# Fitting a nanobody to a PRC-barrel domain

A glutamate sits in a loop of our target, offering a negative charge and a place for hydrogen bonds, near a strand of mixed charged and hydrophobic residues. The target is a PRC-barrel domain-containing protein from Candidatus Thermoplasmatota, and the binder is a 120-residue nanobody. All the complexes here are modeled, and every binding outcome is a prediction rather than a measurement.

The target sequence: MEEASNSLIGKTVLNTKGTIIGIIEKSIKDAVSGEIVSVLIKPSKETNLQKYTVTELGEIIFPFASLSSVKDVVIIEETLN

The starting nanobody: QVQLVESGGGLVQAGGSLRLSCAASGSSLKLTTMGWYRQAPGKQREVVATSYPGGSVSYADSVKGRFTISRDNDKNTVDLQMNNLKPEDTADYYCRALVDESPHTLFLYWGQGTQVTVSS

The predicted pose of the binder on its target:
Amino acid sequence: MEEASNSLIGKTVLNTKGTIIGIIEKSIKDAVSGEIVSVLIKPSKETNLQKYTVTELGEIIFPFASLSSVKDVVIIEETLN
Amino acid sequence: QVQLVESGGGLVQAGGSLRLSCAASGSSLKLTTMGWYRQAPGKQREVVATSYPGGSVSYADSVKGRFTISRDNDKNTVDLQMNNLKPEDTADYYCRALVDESPHTLFLYWGQGTQVTVSS
Repeated sequence: MEEASNSLIGKTVLNTKGTIIGIIEKSIKDAVSGEIVSVLIKPSKETNLQKYTVTELGEIIFPFASLSSVKDVVIIEETLN
Repeated sequence: QVQLVESGGGLVQAGGSLRLSCAASGSSLKLTTMGWYRQAPGKQREVVATSYPGGSVSYADSVKGRFTISRDNDKNTVDLQMNNLKPEDTADYYCRALVDESPHTLFLYWGQGTQVTVSS
């Protein structure tokens, strides 16, 4: 549980306006390179899911390249693909 | 360790059909999402079709109504039936699978690709 992707698990996700989006529960890693590709976010009950790509289970998928980290939180840039 | 092997690519005339197949192999496979992606020369890799573990599917707008993704969970295969092919469908086609191997991580595997060429 000391992998780089595990360091993101449990962090609160905010958008650039400071709105709480959810909590990171899983990551997606490329099996060959080991690099993190995306994170899976359990959305807050109030989060508008229409803005995001979601899984069949209602998890938000967000590209790792669009994340930035400030201490105990992760900020997503909603306009990047 | 998981391996994905694609088959079924080739040269086809516009308006024709091809069926791509992807077989996953490995010990203790816990496949979740599987899908087909493609990359044309000089372009970024794009999603074509996705099969979710609950049985739902999604398609890129450019292929809706022409392509059908199907899945056999007993054989760990995912197929892409491609009908009414157009020259813009020419690309390398890649199988992609997510495997549930640990509590907080899904592992993404790619196949090596199969070439589809649609001549006008």

Numbering is sequential along each chain, with no antibody scheme. That glutamate is the target's Glu56, which meets Tyr52, Gly54 and Ser56 of the nanobody's CDR2 loop. In CDR3, His104, Leu106 and Leu108 pair backbone to backbone with the target's Ser27, Lys29 and Ala31.

Mutations are always in the nanobody. Each trial is compared with the working design, the best so far.

## Trial 1

Does leucine 98 to tryptophan improve, impair or maintain binding? It likely impairs it.

Leu98, in CDR3, rests against the target's Ile28. With tryptophan, the model finds no reliable placement for the nanobody, perhaps because the double ring needs more room than this spot offers.

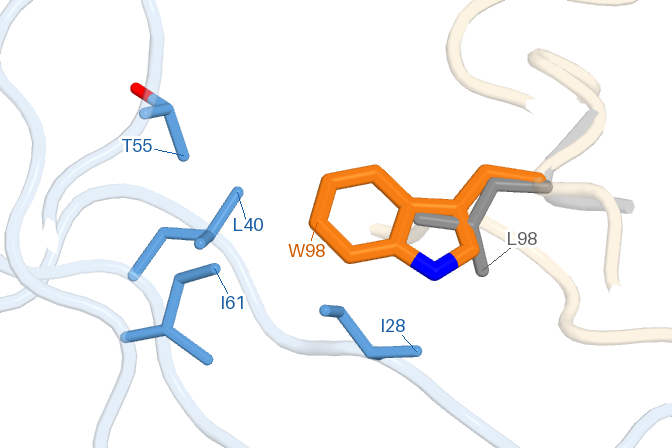
Leucine 98 to tryptophan near the target's Ile28 and Leu40, with the old side chain gray, the new one orange and target residues blue. Here and below, any dashes link polar atoms that lie close in one sampled model; the text counts only contacts that most of the models share.

## Trial 2

What happens to binding with leucine 108 to isoleucine? Predicted binding stays put.

Isoleucine keeps this CDR3 position's backbone bonds and its packing on the target's Ile28, adding side-chain contact with Lys29 and Val37. Its branched shape suits a strand, but the extra contact brings no clear gain, and it is not kept.

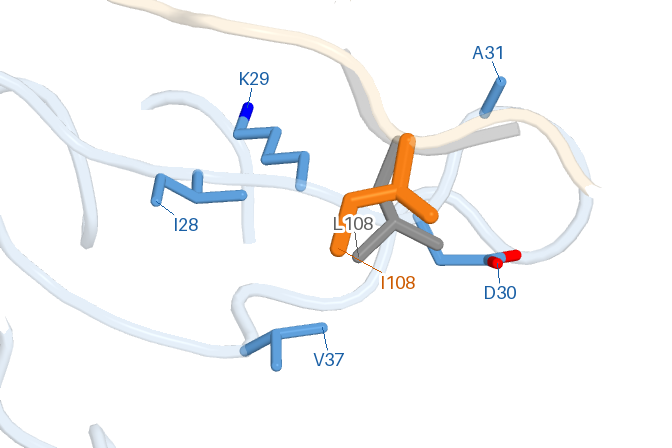
Leucine 108 to isoleucine beside the target's Ile28, Lys29 and Val37.

## Trial 3

What do proline 53 to leucine, phenylalanine 107 to tyrosine and leucine 108 to isoleucine do to the interaction? Nothing notable; it is predicted to hold.

In CDR2, Leu53 only grazes the target's Glu56, as proline does. Tyr107 lies against the target's Lys29 and Ala31 just like phenylalanine, and Ile108 repeats its earlier contacts. The working design is unchanged.

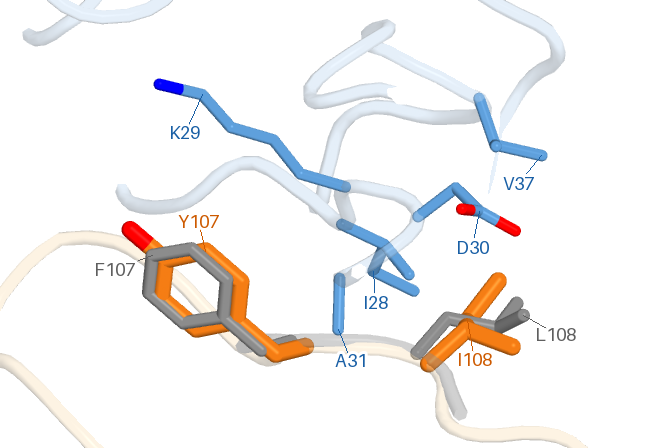
Leucine 108 to isoleucine and phenylalanine 107 to tyrosine along the target's Ile28 to Ala31.

## Trial 4

Do serine 56 to leucine, proline 103 to isoleucine and leucine 108 to phenylalanine help, hurt or maintain binding? They likely hurt it badly.

No dependable complex emerges. Leucine lacks the hydroxyl that Ser56 offers the target's Glu56, losing Pro103 may loosen CDR3 near the target's Lys26, and phenylalanine may crowd Ile28. Any of these could be responsible.

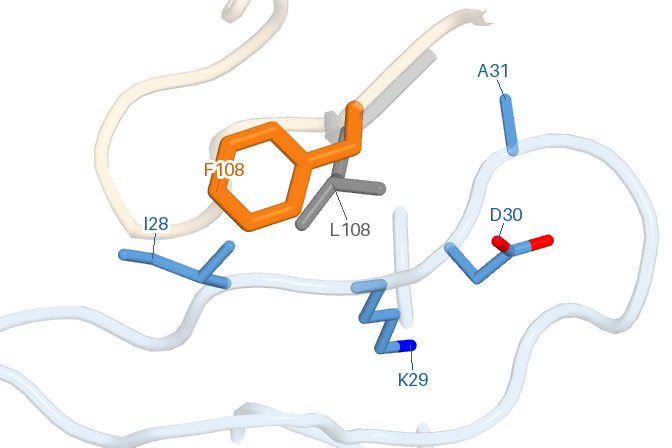
Leucine 108 to phenylalanine beside the target's Ile28 to Ala31.

## Trial 5

How does binding respond to glycine 54 to phenylalanine, leucine 98 to methionine and tyrosine 109 to glycine? Predicted binding falls sharply.

The original residues touch the target's Glu56, Ile28 and Ala31, respectively, while the variant has no trustworthy placement. Glycine may make the end of CDR3 too flexible, though its effect cannot be separated from the others.

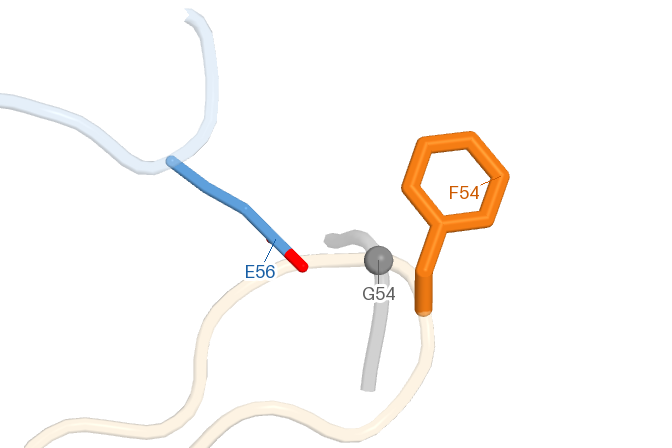
Glycine 54 to phenylalanine near the target's Glu56, with the variant laid onto the working design's pose.

## Trial 6

What do serine 56 to threonine, leucine 98 to phenylalanine and leucine 108 to histidine do to the interaction? They are predicted to loosen it greatly.

The model cannot settle on a complex. Threonine retains a hydroxyl, so suspicion falls more on replacing both leucines against the target's Ile28 with rigid rings, one of them polar.

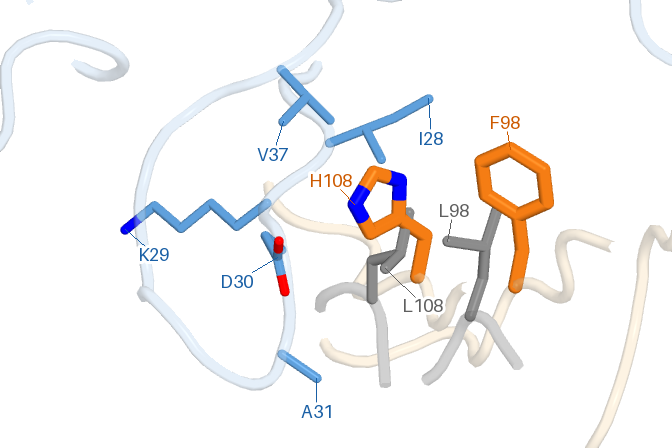
Leucine 108 to histidine and leucine 98 to phenylalanine near the target's Ile28 and Val37.

## Trial 7

Is binding better, worse or unchanged with leucine 106 to tryptophan? It is likely worse.

The backbone bonds to the target's Ser27 and Lys29 survive, but the side chain leaves Ile28 for Lys26 and Leu40. Leucine's fit against Ile28 seems worth more than what the larger ring reaches.

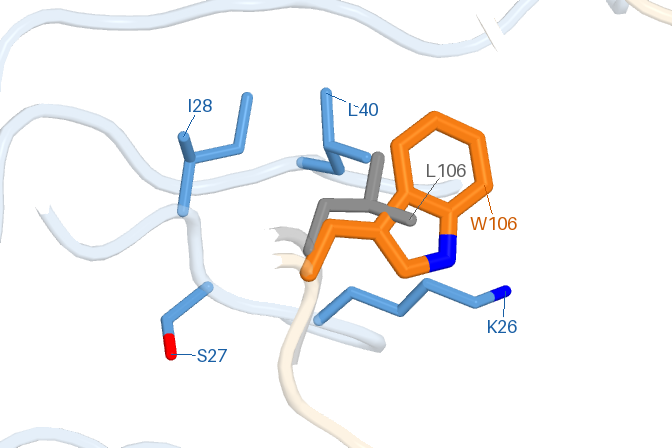
Leucine 106 to tryptophan among the target's Lys26, Ile28 and Leu40.

## Trial 8

What happens with glycine 55 to arginine, phenylalanine 107 to tyrosine and leucine 108 to aspartate? Predicted binding decreases.

Gly55 skims the target's Glu56, but arginine finds no lasting partner, and Gly54 loses its hydrogen bond. Tyr107 preserves the old contacts. Asp108 keeps its backbone bonds but gives up the target's Ile28, plausibly because a carboxylate is a poor match for hydrocarbon.

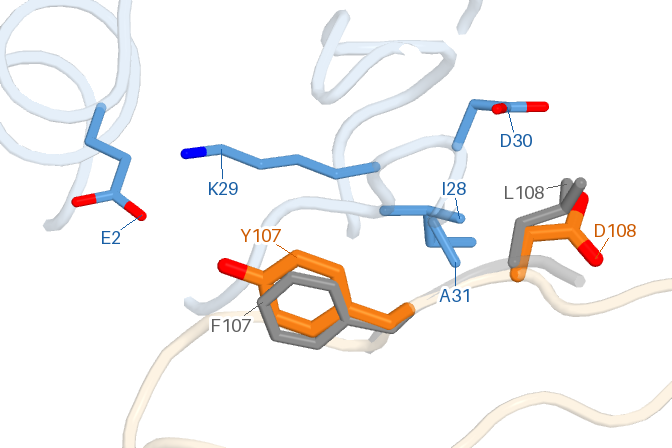
Leucine 108 to aspartate and phenylalanine 107 to tyrosine along the target's Ile28 to Ala31.

## Trial 9

What does tyrosine 109 to aspartate do to the interaction? It is predicted to loosen it severely.

Tyr109 covers the target's Ala31, and this mutation alone leaves the model without a convincing complex. A negative charge may be unwelcome beside that nonpolar side chain and the target's neighboring Asp30.

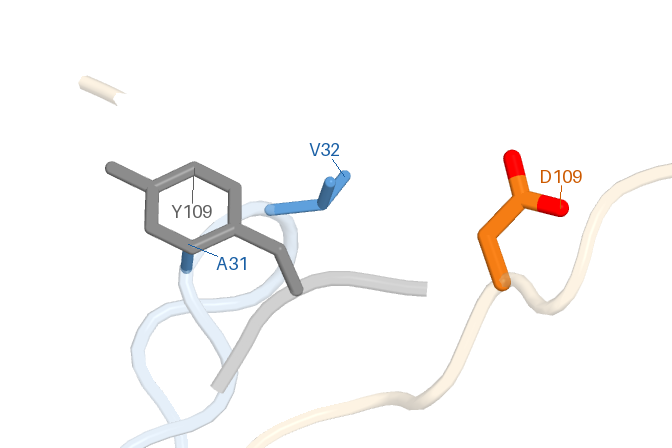
Tyrosine 109 to aspartate near the target's Ala31 and Val32, with the variant laid onto the working design's pose.

## Trial 10

Do threonine 105 to serine, leucine 106 to asparagine and tyrosine 109 to arginine improve, impair or maintain binding? They likely impair it heavily.

The original side chains lie against the target's Lys29, Ile28 and Ala31, respectively. All the replacements are more polar, and no reliable complex forms. Together they may strip away too much nonpolar contact.

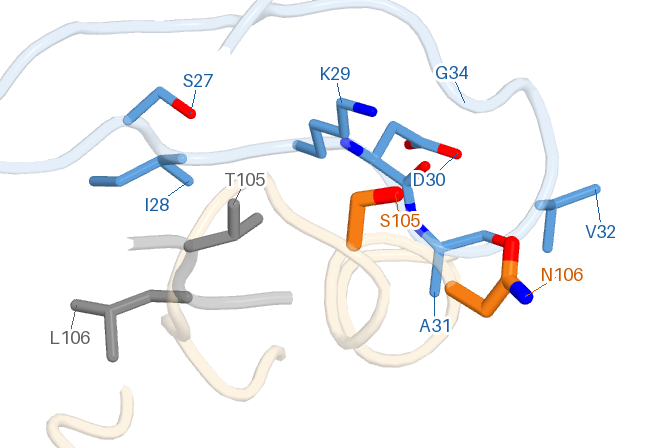
Leucine 106 to asparagine and threonine 105 to serine near the target's Ser27 to Lys29, with the variant laid onto the working design's pose.

## Trial 11

Where does binding go with glycine 54 to proline, leucine 108 to glycine and tyrosine 109 to tryptophan? It is predicted to drop steeply.

The nanobody's placement becomes uncertain. Proline lacks the backbone NH that Gly54 can offer the target's Glu56, glycine has no side chain for Ile28, and tryptophan adds bulk by Ala31. The blame cannot be divided.

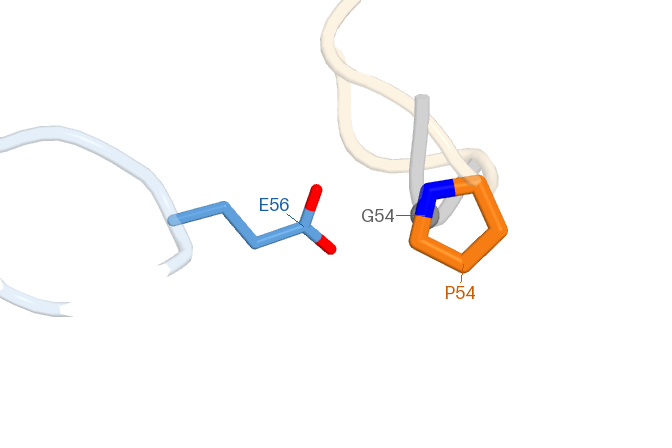
Glycine 54 to proline near the target's Glu56, with the variant laid onto the working design's pose.

## Trial 12

How do leucine 98 to methionine, threonine 105 to lysine and tyrosine 109 to glycine affect the interaction? In the prediction, they weaken it greatly.

Again there is no credible complex. Lys105 could repel the target's Lys29, where threonine packs. But Met98 and Gly109 also appear in trial 5, so that pair may be trouble enough.

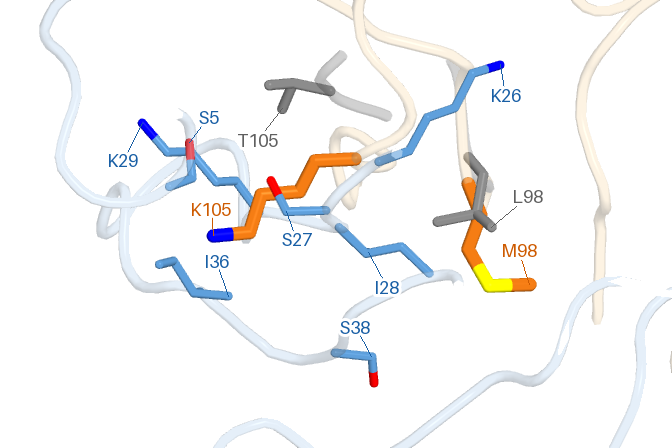
Leucine 98 to methionine and threonine 105 to lysine near the target's Ile28 and Lys29, with the variant laid onto the working design's pose.

## Trial 13

Do serine 56 to lysine, leucine 108 to aspartate and tyrosine 109 to tryptophan raise, lower or maintain binding? They likely lower it.

Despite its positive charge, Lys56 makes no steady contact with the target's Glu56, and the hydrogen bonds from Ser56 and Gly54 disappear. Trp109 still covers the target's Ala31, while Asp108 again abandons Ile28. Either the lost bonds or the lost packing could matter.

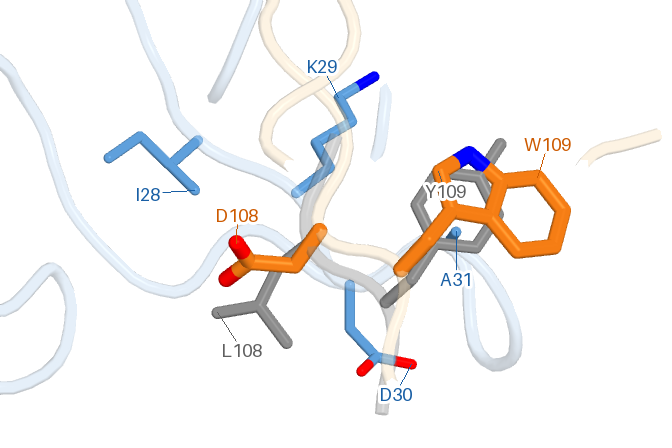
Leucine 108 to aspartate and tyrosine 109 to tryptophan along the target's Ile28 to Ala31.

## Trial 14

What happens to binding with proline 53 to isoleucine, threonine 105 to leucine and tyrosine 109 to alanine? Predicted binding stays about level.

Ile53 brushes the target's Glu56, and Leu105 takes over the packing on Lys29. Ala109 scarcely reaches the target's Ala31, Gly54 loses its bond and Leu108 slips off Ile28. The contacts don't explain why this costs so little, but position 109 can evidently do without a ring here. The starting sequence remains the working design.

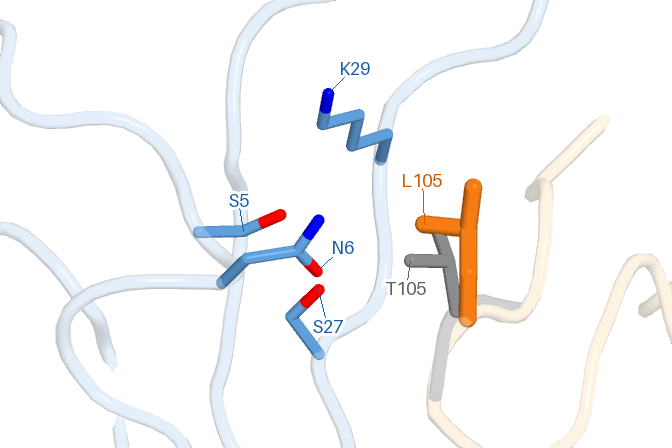
Threonine 105 to leucine beside the target's Ser27 and Lys29.

## Trial 15

What does threonine 32 to arginine do to the interaction? It is predicted to tighten it.

Thr32, in CDR1, has no regular contact with the target. Arginine reaches across to form salt bridges with the target's Glu56 and Glu59 and lies against Leu57. Elsewhere, Asp100 gains a salt bridge to the target's Lys26, which Leu106 now also touches.

These gains apparently outweigh Arg32's closeness to the like-charged Lys26 and the loss of Gly54's bond. Arg32 joins the working design.

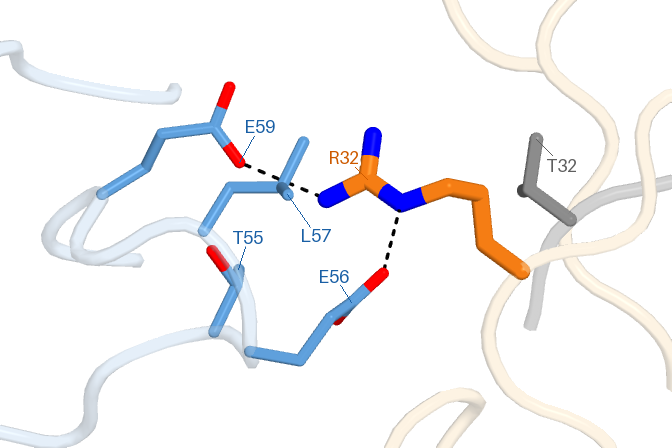
Threonine 32 to arginine near the target's Glu56, Leu57 and Glu59.

## Trial 16

Do leucine 98 to glutamate, leucine 108 to tyrosine and tyrosine 109 to phenylalanine improve, impair or maintain binding? They likely impair it greatly.

Glu98 loses the target's Ile28. Tyr108 keeps Ile28 but misses Val37, which leucine reaches in the current working design, and Phe109 stays on Ala31. Ser102 and Pro103 gain backbone bonds to the target's Lys26 as Leu106 leaves it. A charge beside the hydrophobic patch is a plausible culprit, though not an isolated one.

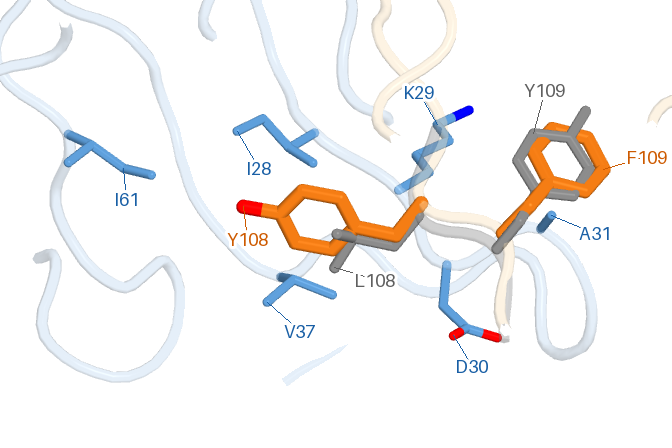
Leucine 108 to tyrosine and tyrosine 109 to phenylalanine near the target's Ile28, Ala31 and Val37.

## Trial 17

What follows from glycine 54 to leucine, histidine 104 to tyrosine and leucine 108 to isoleucine? Predicted binding decreases.

Leu54 packs against the target's Glu56 and bonds to it through the backbone, as do Gly55 and Ser56. Ile108 matches leucine's contacts. Tyr104 still touches the target's Ile9 but loses histidine's hydrogen bond to the backbone of Glu25. Arg32 also lets go of the target's Glu59, and Leu98 of Ile28. These losses seem to outweigh the CDR2 gains.

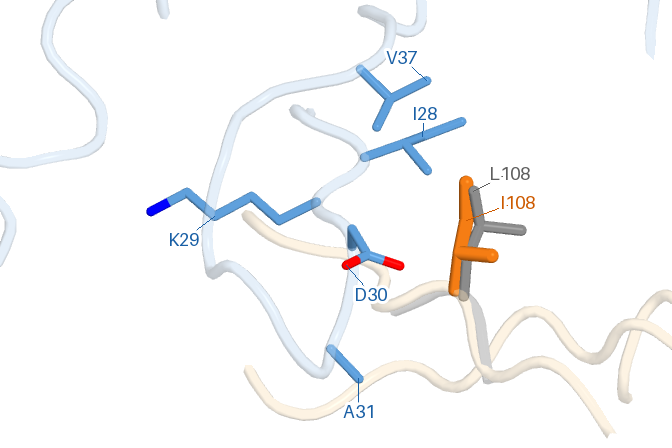
Leucine 108 to isoleucine near the target's Ile28, Ala31 and Val37.

## Trial 18

What do proline 53 to leucine, glycine 54 to leucine and leucine 108 to isoleucine do to the interaction? They are predicted to tighten it.

Unlike proline, Leu53 has a backbone NH, and it now hydrogen bonds to the target's Glu56. Leu54 adds both a backbone bond and packing there, while Ile108 holds the target's Ile28 and Val37.

Compared with trial 17, this variant keeps His104 and adds Leu53, and either could explain the difference. All three mutations enter the working design.

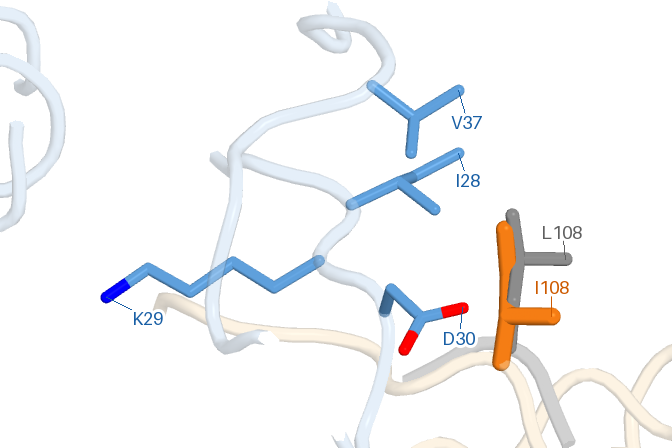
Leucine 108 to isoleucine beside the target's Ile28 and Val37.

## Trial 19

Do threonine 33 to arginine, tyrosine 52 to glycine and leucine 98 to valine improve, impair or maintain binding? They likely improve it.

Arg33, in CDR1, only grazes the target's Glu56, Gly52 gives up tyrosine's packing there, and Val98 no longer reaches Ile28. The gains come nearby, as Gly55 forms a backbone bond to Glu56 and Ser56 packs against it. Removing the ring may let CDR2 close around the glutamate, though no mutation is tested alone. All three are kept.

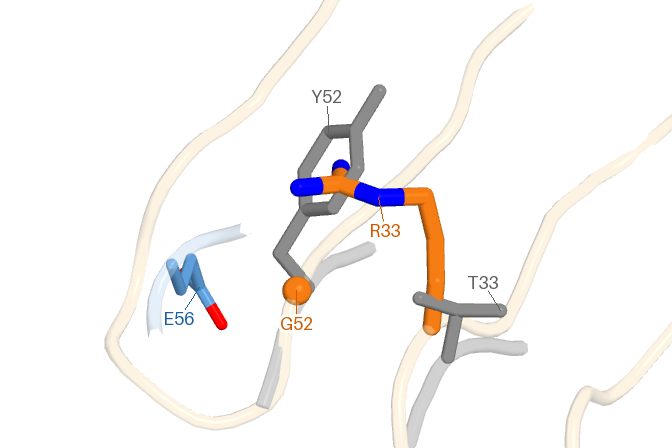
Tyrosine 52 to glycine and threonine 33 to arginine around the target's Glu56.

## What this target wants from a binder

The best design overall comes from trial 19: QVQLVESGGGLVQAGGSLRLSCAASGSSLKLRRMGWYRQAPGKQREVVATSGLLGSVSYADSVKGRFTISRDNDKNTVDLQMNNLKPEDTADYYCRAVVDESPHTLFIYWGQGTQVTVSS

It carries Arg32, Arg33, Gly52, Leu53, Leu54, Val98 and Ile108. Its modeled interface is confident, and it is predicted to bind far better than the starting nanobody.

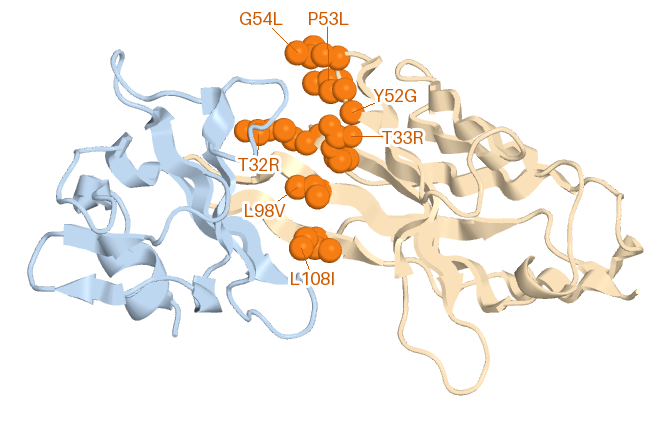
The whole final complex, with the target pale blue, the nanobody pale orange and side chains that differ from the start as orange spheres.

The predictions favor a CDR3 that pairs with the target's Ser27 to Ala31 strand, with leucine at 106 and leucine or isoleucine at 108 covering Ile28. His104 supplies a hydrogen bond to the target's Glu25 backbone, Thr105 packs on Lys29, and an aromatic ring at 107 lies across Lys29 and Ala31.

Around the target's Glu56, they favor backbone hydrogen bonds from CDR2 positions 53 to 56, plus the hydroxyl of Ser56. Positive charge helps where it finds a partner: Arg32, the only mutation shown to improve predicted binding by itself, ends up paired with the target's Glu59. Asp100 answers the target's Lys26.

The models argue against tryptophan at 98 or 106 and aspartate at 109, each harmful alone. With less certainty, since they appear only in combinations, they also disfavor rings, glycine or aspartate at 108, glutamate at 98 and replacements for Ser56.